# Case Study: A Nanobody Against a DUF2087 Domain-Containing Protein

The target is a DUF2087 domain-containing protein from Alphaproteobacteria.

Target sequence: MSGLISEDGVVTRWPSRAADKTLVLDFLATKFEAGRDYAEREVNDILKRHHSFGDWALLRRELVESGRLQRDARVGRYWAPAPTS

Starting nanobody, numbered sequentially along the chain shown: QVKLEESGGGLVQAGGSLRLSCAASGRTSSIGIMGWFRQTPGKERELVAAINWNSGITHYADSVKGRFTISRDNAKSTVYLQMNSLKPEDTAVYYCAAFVWLVPGPYWGPGTQVTVSS

Modelled complex:
């Protein structure tokens, strides 16, 4: 039985339960450096390394919609906000 | 660098209980998620339970839901797995894992054997 996150630190599916979605997004957010500016390709590459179902666009959108990544659509740049204390 | 050390494994009869502990040391302020995996021979390690270090949000594999509880004590940098109503199919090596900010792979403990006899 395959778990939500594999032994290699890879998310194996986009889950249906809201709490599991939150855990996945929290996990993926740990792969981004706070305050660092990323091109979309760099975000995609990080997501490709940490999930196995080929839908980095979904995951990127979910990270932005949840506020874990921020996006400036005018310049196509992303960044992670500083963690709250 | 985070170092993990598990304790609490052993031999127990079906229906019994065990509590596993995993103490983390090193750069523990950078831990994002802690979890427990288990492994039987010939298989990959499978996720049993996970907890977000800060929020306390938990996840459980379907096979253990309602029987196992993950918890954490941030002051002691420790996670626990309370295993109740143990079954022979829970027999495995249990590994503690820490998923750390900006680290690609998890840190692992050495593992602790849990054996459930009928």
């Amino acid at each position: 039985m395959s778990g939500l996150i594999s032994e290699d630190g890879v998310v194996t599916r986009w889950p249906s339960r809201a709490a599991d979605k939150t855990l996945v997004l929290d996990f993926l957010a740990t792969k981004f450096e706070a305050g660092r500016d990323y091109a979309e390709r760099e975000v995609n590459d990080i997501l490709k390394r940490h999930h196995s179902f080929g839908d980095w666009a979904l995951l990127r959108r979910e990270l932005v919609e949840s506020g874990r990544l921020q996006r400036d659509a005018r310049v196509g740049r992303y960044w992670a906000p500083a963690p709250t204390s | 660098q985070v170092k993990l050390e598990e304790s609490g494994g052993g031999l127990v009869q079906a229906g019994g209980s065990l509590r596993l502990s995993c103490a983390a040391s090193g750069r523990t302020s950078s831990i994002g998620i802690m979890g427990w995996f288990r492994q039987t021979p010939g298989k990959e390690r499978e996720l049993v339970a996970a907890i977000n270090w800060n929020s306390g949000i938990t996840h459980y594999a379907d096979s253990v839901k309602g029987r196992f509880t993950i918890s954490r004590d941030n002051a002691k940098s420790t996670v626990y797995l309370q295993m109740n109503s143990l079954k022979p199919e829970d027999t495995a090596v249990y590994y503690c894992a820490a998923f750390v900010w900006l680290v690609p792979g998890p840190y692992w403990g050495p593992g602790t054997q849990v054996t459930v006899s009928s």

Nothing described here was made or tested in a laboratory; the structures and the effects on binding are all computed predictions.

## Pro106 to Gln

Pro106, in the binder's CDR3 loop, made only marginal contact with the target's Glu7, Asp8 and Gly9. The edit replaced its compact ring with a longer, polar amide.

If this edit was made, the binder was predicted to bind the target about equally well, so the starting design remained the best design so far. The Gln106 side chain hydrogen-bonded to the backbone of target Glu7. Elsewhere, binder Phe99 lost its packing on Ile5, Leu102 its packing on Phe32, and Val103 its backbone hydrogen bond to Lys31. The new bond was probably offset by these losses.

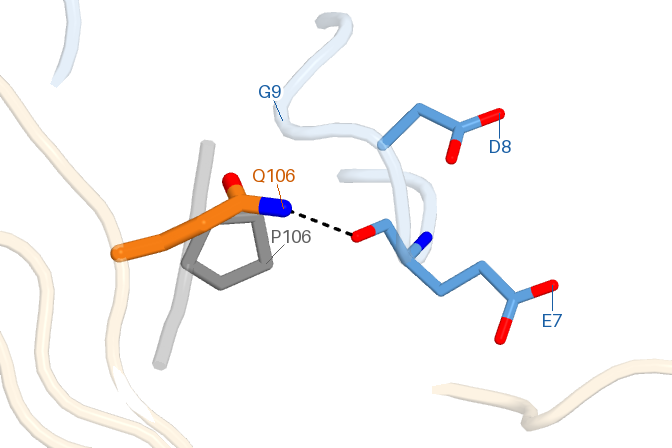
Pro106 to Gln, with the old side chain in gray, the new one in orange and target residues Glu7, Asp8 and Gly9 in blue. Each close-up shows one of several predicted models, with close polar atoms joined by dashes; a bond that most other predictions lack is treated as absent in the text.

## Leu102 to Gly

Leu102, also in CDR3, shared a backbone-to-backbone hydrogen bond with target Thr30, while its side chain packed against Phe32 and Glu33. Glycine removed that side chain altogether.

The edit was predicted to leave binding to the target about unchanged, and it was not carried forward. The backbone bond to Thr30 survived, though the packing at position 102 was gone. Contacts from His59 to Asp20, Phe99 to Ile5 and the Val103 backbone to Lys31 also dropped out. The surviving backbone bond may be what mattered most at this position.

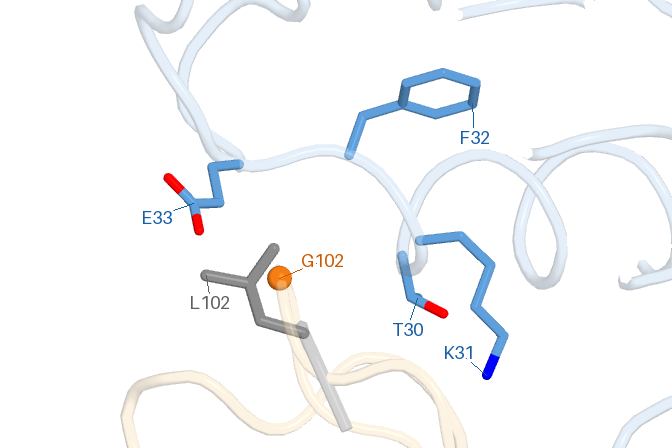
Leu102 to Gly, beside target residues Thr30, Lys31, Phe32 and Glu33.

## Asn52 to Tyr

Asn52, in CDR2, hydrogen-bonded to target Asp26, an acidic helix residue, and packed against it. Tyrosine kept a polar group but set it on a large aromatic ring.

The Tyr52 variant looked like a far worse binder than the best design so far, by prediction, and was set aside. The model gave no trustworthy placement for the new residue, so its contacts cannot be compared. A likely reason is size: the ring is much bulkier than the small amide it replaced.

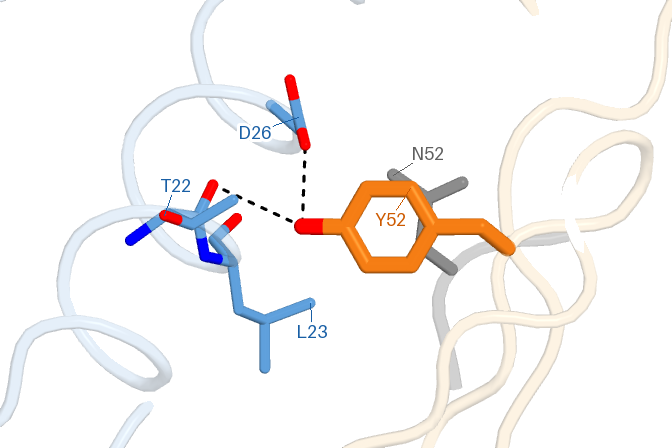
Asn52 to Tyr, near target residues Thr22, Leu23 and Asp26.

## Leu102 to Gln

This edit returned to Leu102, with its backbone bond to Thr30 and its packing on Phe32 and Glu33. Glutamine is similar in length to leucine but polar.

Carrying Gln102, the binder was predicted to attach to the target with about equal firmness; the starting design still stood. The Thr30 backbone bond and the packing on Glu33 remained, while the packing on Phe32 and the Val103 backbone bond to Lys31 were lost. As with glycine, the preserved backbone bond may explain the tolerance.

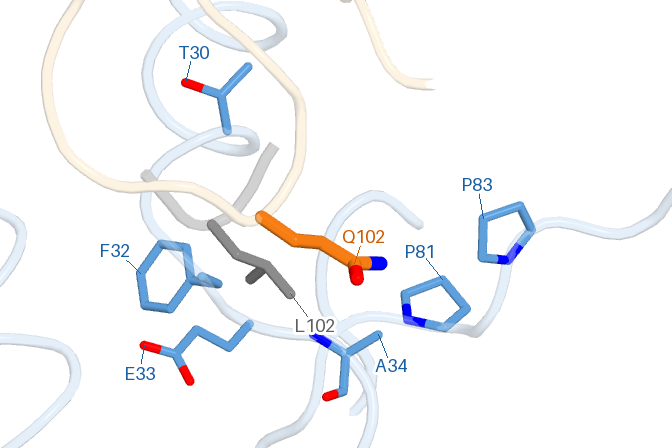
Leu102 to Gln, with the old binder laid onto the new pose, near target residues Thr30, Phe32, Glu33, Ala34, Pro81 and Pro83.

## Val100 to Leu

Val100, in CDR3, came only just within reach of target Thr30. Leucine is also greasy, and slightly larger.

On the matter of Val100 to Leu, binding was predicted to be largely unaffected, and the edit was not kept. Leu100 made the same faint contact with Thr30 and another with Lys31. So small a change at the margin of the interface probably had little to act on.

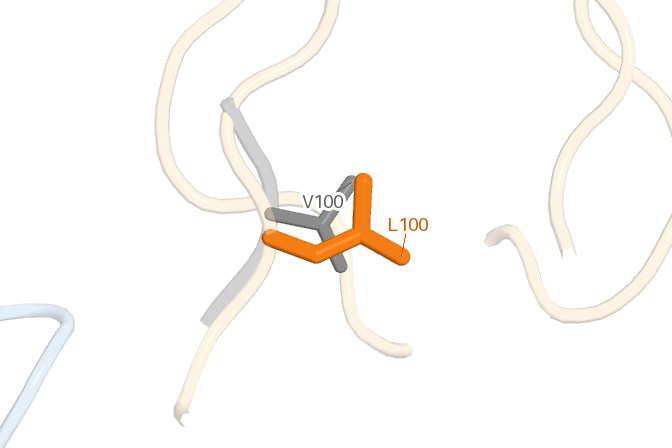
Val100 to Leu, at a position with no target residue close enough to be drawn.

## Leu102 to Arg

A third replacement for Leu102 put a long, positively charged side chain where leucine had packed on Phe32 and acidic Glu33, again beside the backbone bond to Thr30.

For the change Leu102 to Arg, the predicted verdict was about neutral for binding, and the best design so far did not change. Arg102 kept the backbone bond and packed on Glu33, but not on Phe32; Phe99 lost its packing on Ile5. No salt bridge with Glu33 appeared, so the added charge probably brought little benefit.

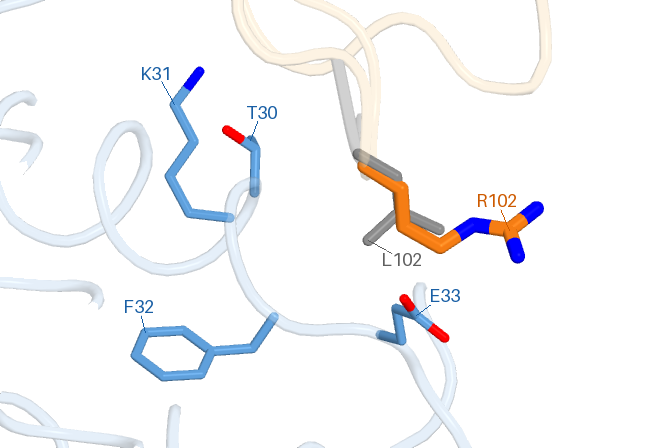
Leu102 to Arg, beside target residues Thr30, Lys31, Phe32 and Glu33.

## Ile57 to Thr with Trp101 to Arg

Two edits were made together. Ile57, in CDR2, packed on target helix residues Ala19 and Thr22; threonine is smaller and more polar. Trp101, in CDR3, packed on Ala29 and Thr30; arginine exchanged its broad aromatic surface for a flexible, charged chain.

If both edits were made, the binder was predicted to bind the target far better. The pair was carried forward as the new best design so far. Thr57 packed on Ala19 alone. Arg101 packed on Thr30, and its side chain hydrogen-bonded to the backbone of Phe32. That polar contact may have helped, but the pair was not separated, so neither edit can claim the gain.

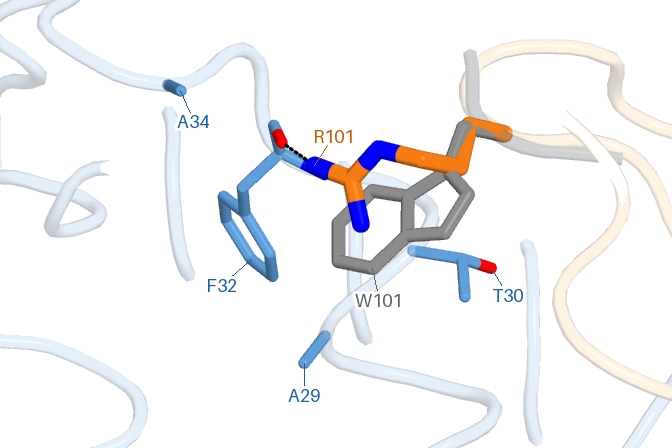
Trp101 to Arg, one of the paired edits, near target residues Ala29, Thr30, Phe32 and Ala34.

## Asn52 to Gln

In the new best design, Asn52 still hydrogen-bonded to target Asp26. Glutamine carries the same amide on a chain one carbon longer.

The edit was predicted to weaken binding to the target, and Asn52 was retained. Gln52 kept the hydrogen bond and even packed on Asp26, while Arg101 lost its bond to the Phe32 backbone. The local contacts do not explain the result; the extra length may simply have suited this site less well.

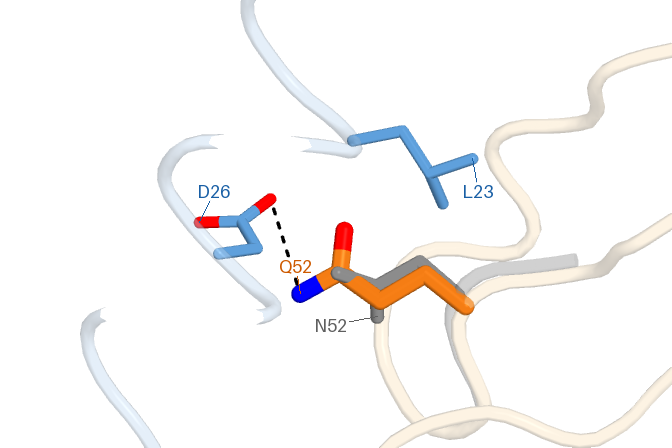
Asn52 to Gln, near target residues Leu23 and Asp26.

## Arg101 to Ser

Arg101 packed on target Thr30 and hydrogen-bonded to the backbone of Phe32. Serine is polar too, but short and uncharged.

The Ser101 variant looked like a worse binder than the best design so far, again by prediction, so Arg101 stayed. Only a faint contact with Thr30 remained, and His59 lost its packing on Asp20. Serine was probably too short to replace the arginine's contacts.

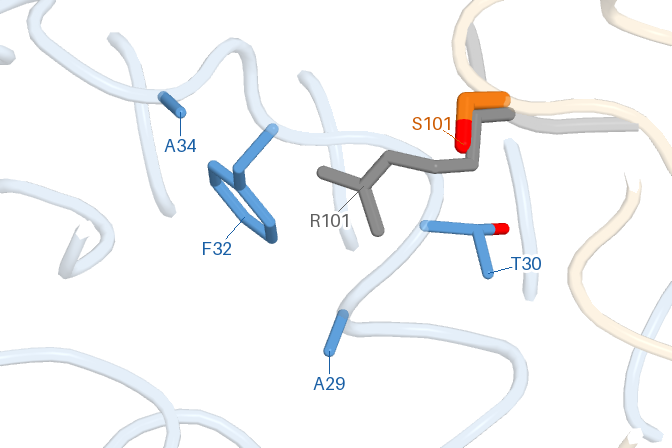
Arg101 to Ser, near target residues Ala29, Thr30, Phe32 and Ala34.

## Asn52 to Phe

Asn52 and its hydrogen bond to Asp26 came under test once more. Phenylalanine offered a large ring with no hydrogen-bonding group.

Carrying Phe52, the binder was predicted to attach to the target far less firmly, and the edit was dropped. No reliable placement of the new residue was available. An oily ring cannot replace the amide's hydrogen bond to an acidic residue, which is a plausible cause alongside its bulk.

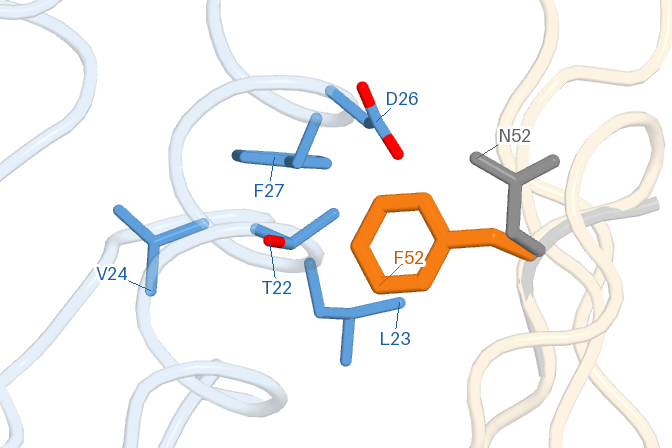
Asn52 to Phe, with the variant laid onto the earlier design's pose, near target residues Thr22, Leu23, Val24, Asp26 and Phe27.

## Ser29 to Phe

Ser29, in CDR1, had no steady contact with the target. The edit replaced a small polar side chain with a large aromatic one.

On the matter of Ser29 to Phe, binding was predicted to improve, and the variant became the best design so far. Yet Phe29 made no steady target contact either, and Arg101 lost its hydrogen bond to the Phe32 backbone while still packing on Thr30. The contacts do not explain the gain; an indirect effect within the binder is possible.

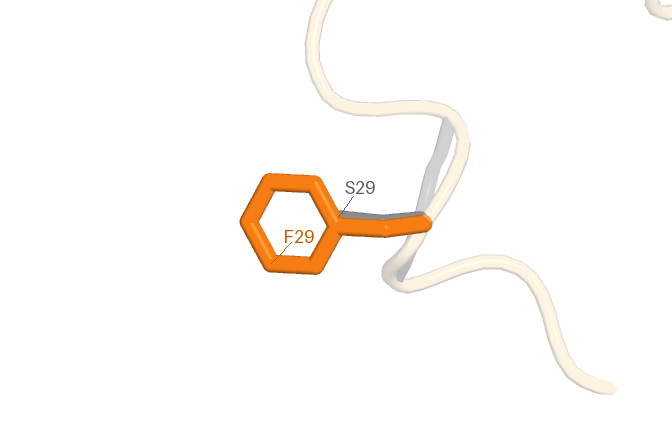
Ser29 to Phe, at a position with no target residue close enough to be drawn.

## Phe99 to Trp

Phe99, in CDR3, packed on target Ile5, Gly9 and Phe27, a largely nonpolar surface. Tryptophan is also aromatic, but larger.

For the change Phe99 to Trp, the predicted verdict was strongly destabilizing for binding, and Phe99 was kept. Trp99 still packed on Ile5 and Phe27, but not Gly9. Ile33 gained packing on Asp26, while Leu102 lost its packing on Lys31 and Val103 its backbone bond there. The larger ring system probably fitted less well and disturbed its neighbors.

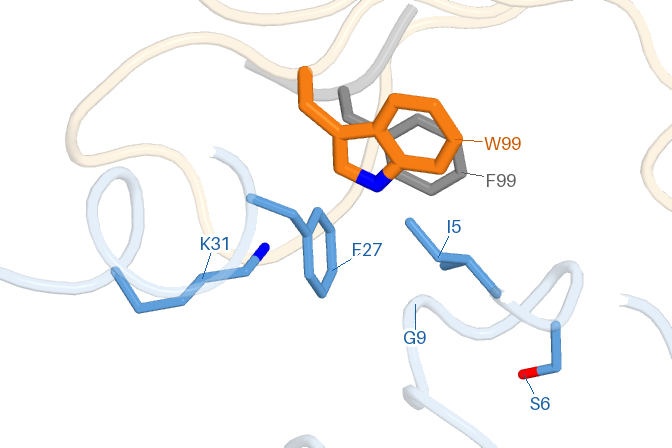
Phe99 to Trp, near target residues Ile5, Ser6, Gly9, Phe27 and Lys31.

## Ile51 to Phe

Ile51, in CDR2, lay at the edge of contact with target Leu23. Phenylalanine kept the greasy character but added a bulky ring.

If this edit was made, the binder was predicted to bind the target worse, so Ile51 remained. Phe51 had no steady target contact. Losing so slight a touch hardly accounts for the result; the ring's bulk may have disturbed the surrounding loop.

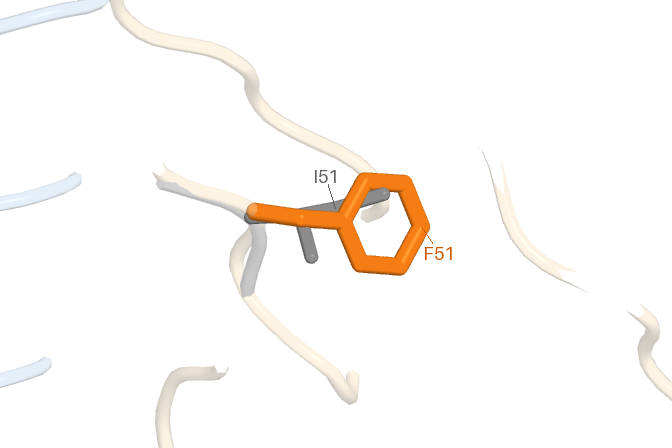
Ile51 to Phe, at a position with no target residue close enough to be drawn.

## Phe99 to Tyr with Arg101 to Tyr

These two CDR3 edits were tried together. Phe99 packed on target Ile5, Gly9 and Phe27, and Arg101 on Thr30. The first edit added a hydroxyl to an aromatic ring; the second replaced a charged chain with a ring.

The pair was predicted to weaken binding to the target greatly, and neither edit was carried forward. Neither tyrosine had a dependable modelled position. A polar hydroxyl on a nonpolar surface and the loss of arginine are both possible causes, but this variant cannot separate them.

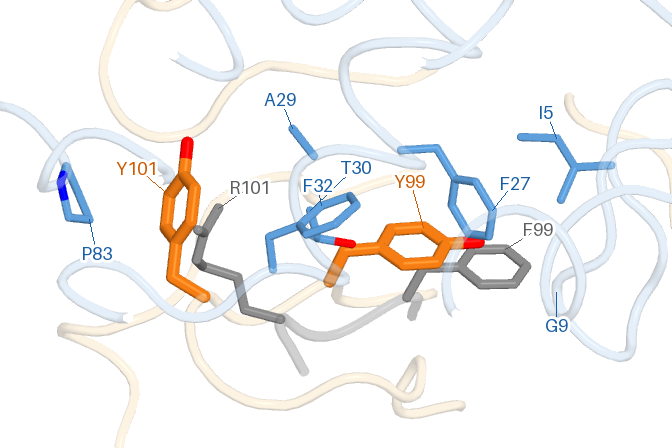
Phe99 to Tyr and Arg101 to Tyr, near target residues Ile5, Gly9, Phe27, Ala29, Thr30, Phe32 and Pro83.

## Pro104 to Leu

Pro104, in CDR3, lightly brushed target Asp8, Gly9, Lys31 and His50. Leucine offered a longer, flexible, nonpolar side chain.

The Leu104 variant looked like neither a clearly better nor a clearly worse binder than the best design so far, as predicted, and Pro104 was kept. Leu104 packed on His50, and the Val100 backbone gained a hydrogen bond to Lys31. A greasy side chain probably gained little beside these largely polar residues.

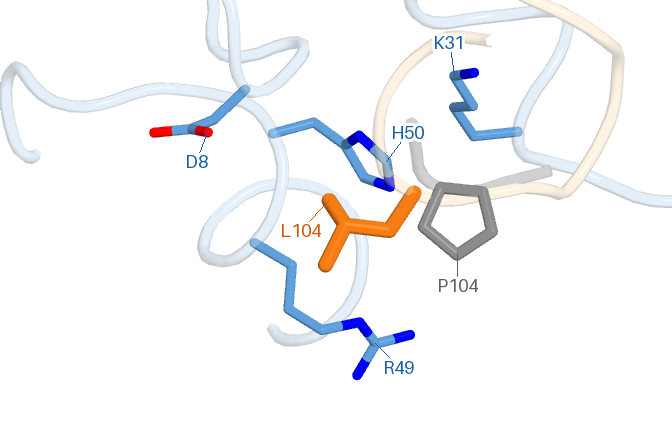
Pro104 to Leu, near target residues Asp8, Lys31, Arg49 and His50.

## Pro104 to Glu

The same proline, with the same light contacts, was next replaced by glutamate, which is negatively charged.

Carrying Glu104, the binder was predicted to attach to the target more firmly, and the edit was carried forward. Glu104 formed a salt bridge with target Arg49, and the Leu47 backbone gained a backbone-to-backbone hydrogen bond with Ser2. The pairing of opposite charges is the likeliest reason, since leucine at this position brought no clear gain.

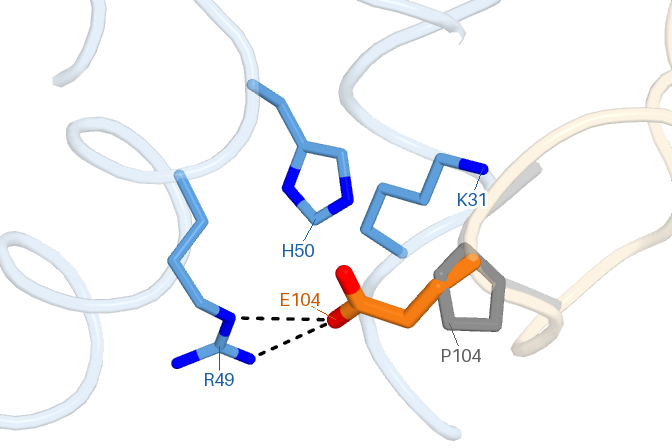
Pro104 to Glu, near target residues Lys31, Arg49 and His50.

## The Overall Best Design

The Glu104 variant finished as the overall best. It combined Ser29 to Phe, Ile57 to Thr, Trp101 to Arg and Pro104 to Glu, and was predicted to bind far better than the starting nanobody.

Final nanobody: QVKLEESGGGLVQAGGSLRLSCAASGRTFSIGIMGWFRQTPGKERELVAAINWNSGTTHYADSVKGRFTISRDNAKSTVYLQMNSLKPEDTAVYYCAAFVRLVEGPYWGPGTQVTVSS

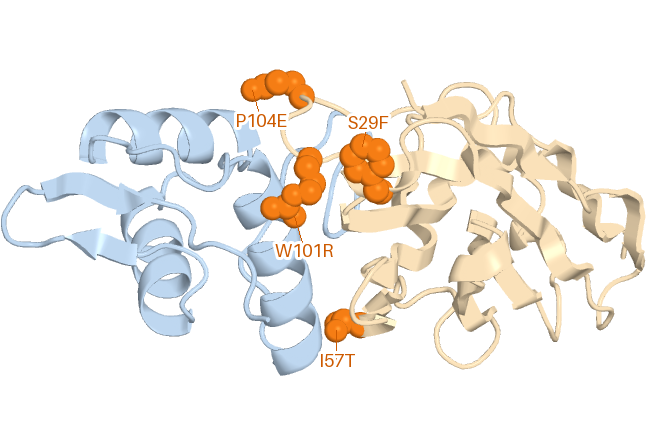
The whole final complex, with the target in pale blue, the binder in pale orange and the side chains that differ from the start as orange spheres.

## What This Target Wants from a Binder

The predictions favor a compact amide at binder position 52, facing target Asp26. Asparagine outperformed glutamine, and the large rings of tyrosine and phenylalanine fared much worse. At position 99 they favor phenylalanine against Ile5, Gly9 and Phe27. Tryptophan was much poorer there; tyrosine was tried only alongside a second edit, so its own effect is unknown.

At position 101, a long, positively charged arginine near Thr30 and Phe32 was favored over serine. Its advantage over the original tryptophan is less certain, because that change came with Ile57 to Thr. At position 104, a negative charge suits target Arg49, whereas a nonpolar leucine offered no clear advantage over proline.

Position 102 tolerated glycine, glutamine and arginine, all of which kept the backbone bond to Thr30; its side chain seems to matter less. The single edits tried at 100 and 106 also changed little. Away from direct contact, isoleucine was favored over phenylalanine at 51, while phenylalanine was favored over serine at 29 for reasons the contacts do not show.

Overall, the predictions favor matching charge and polarity to the target's charged residues, keeping Phe99 on the nonpolar patch, and avoiding added bulk at positions 51, 52 and 99.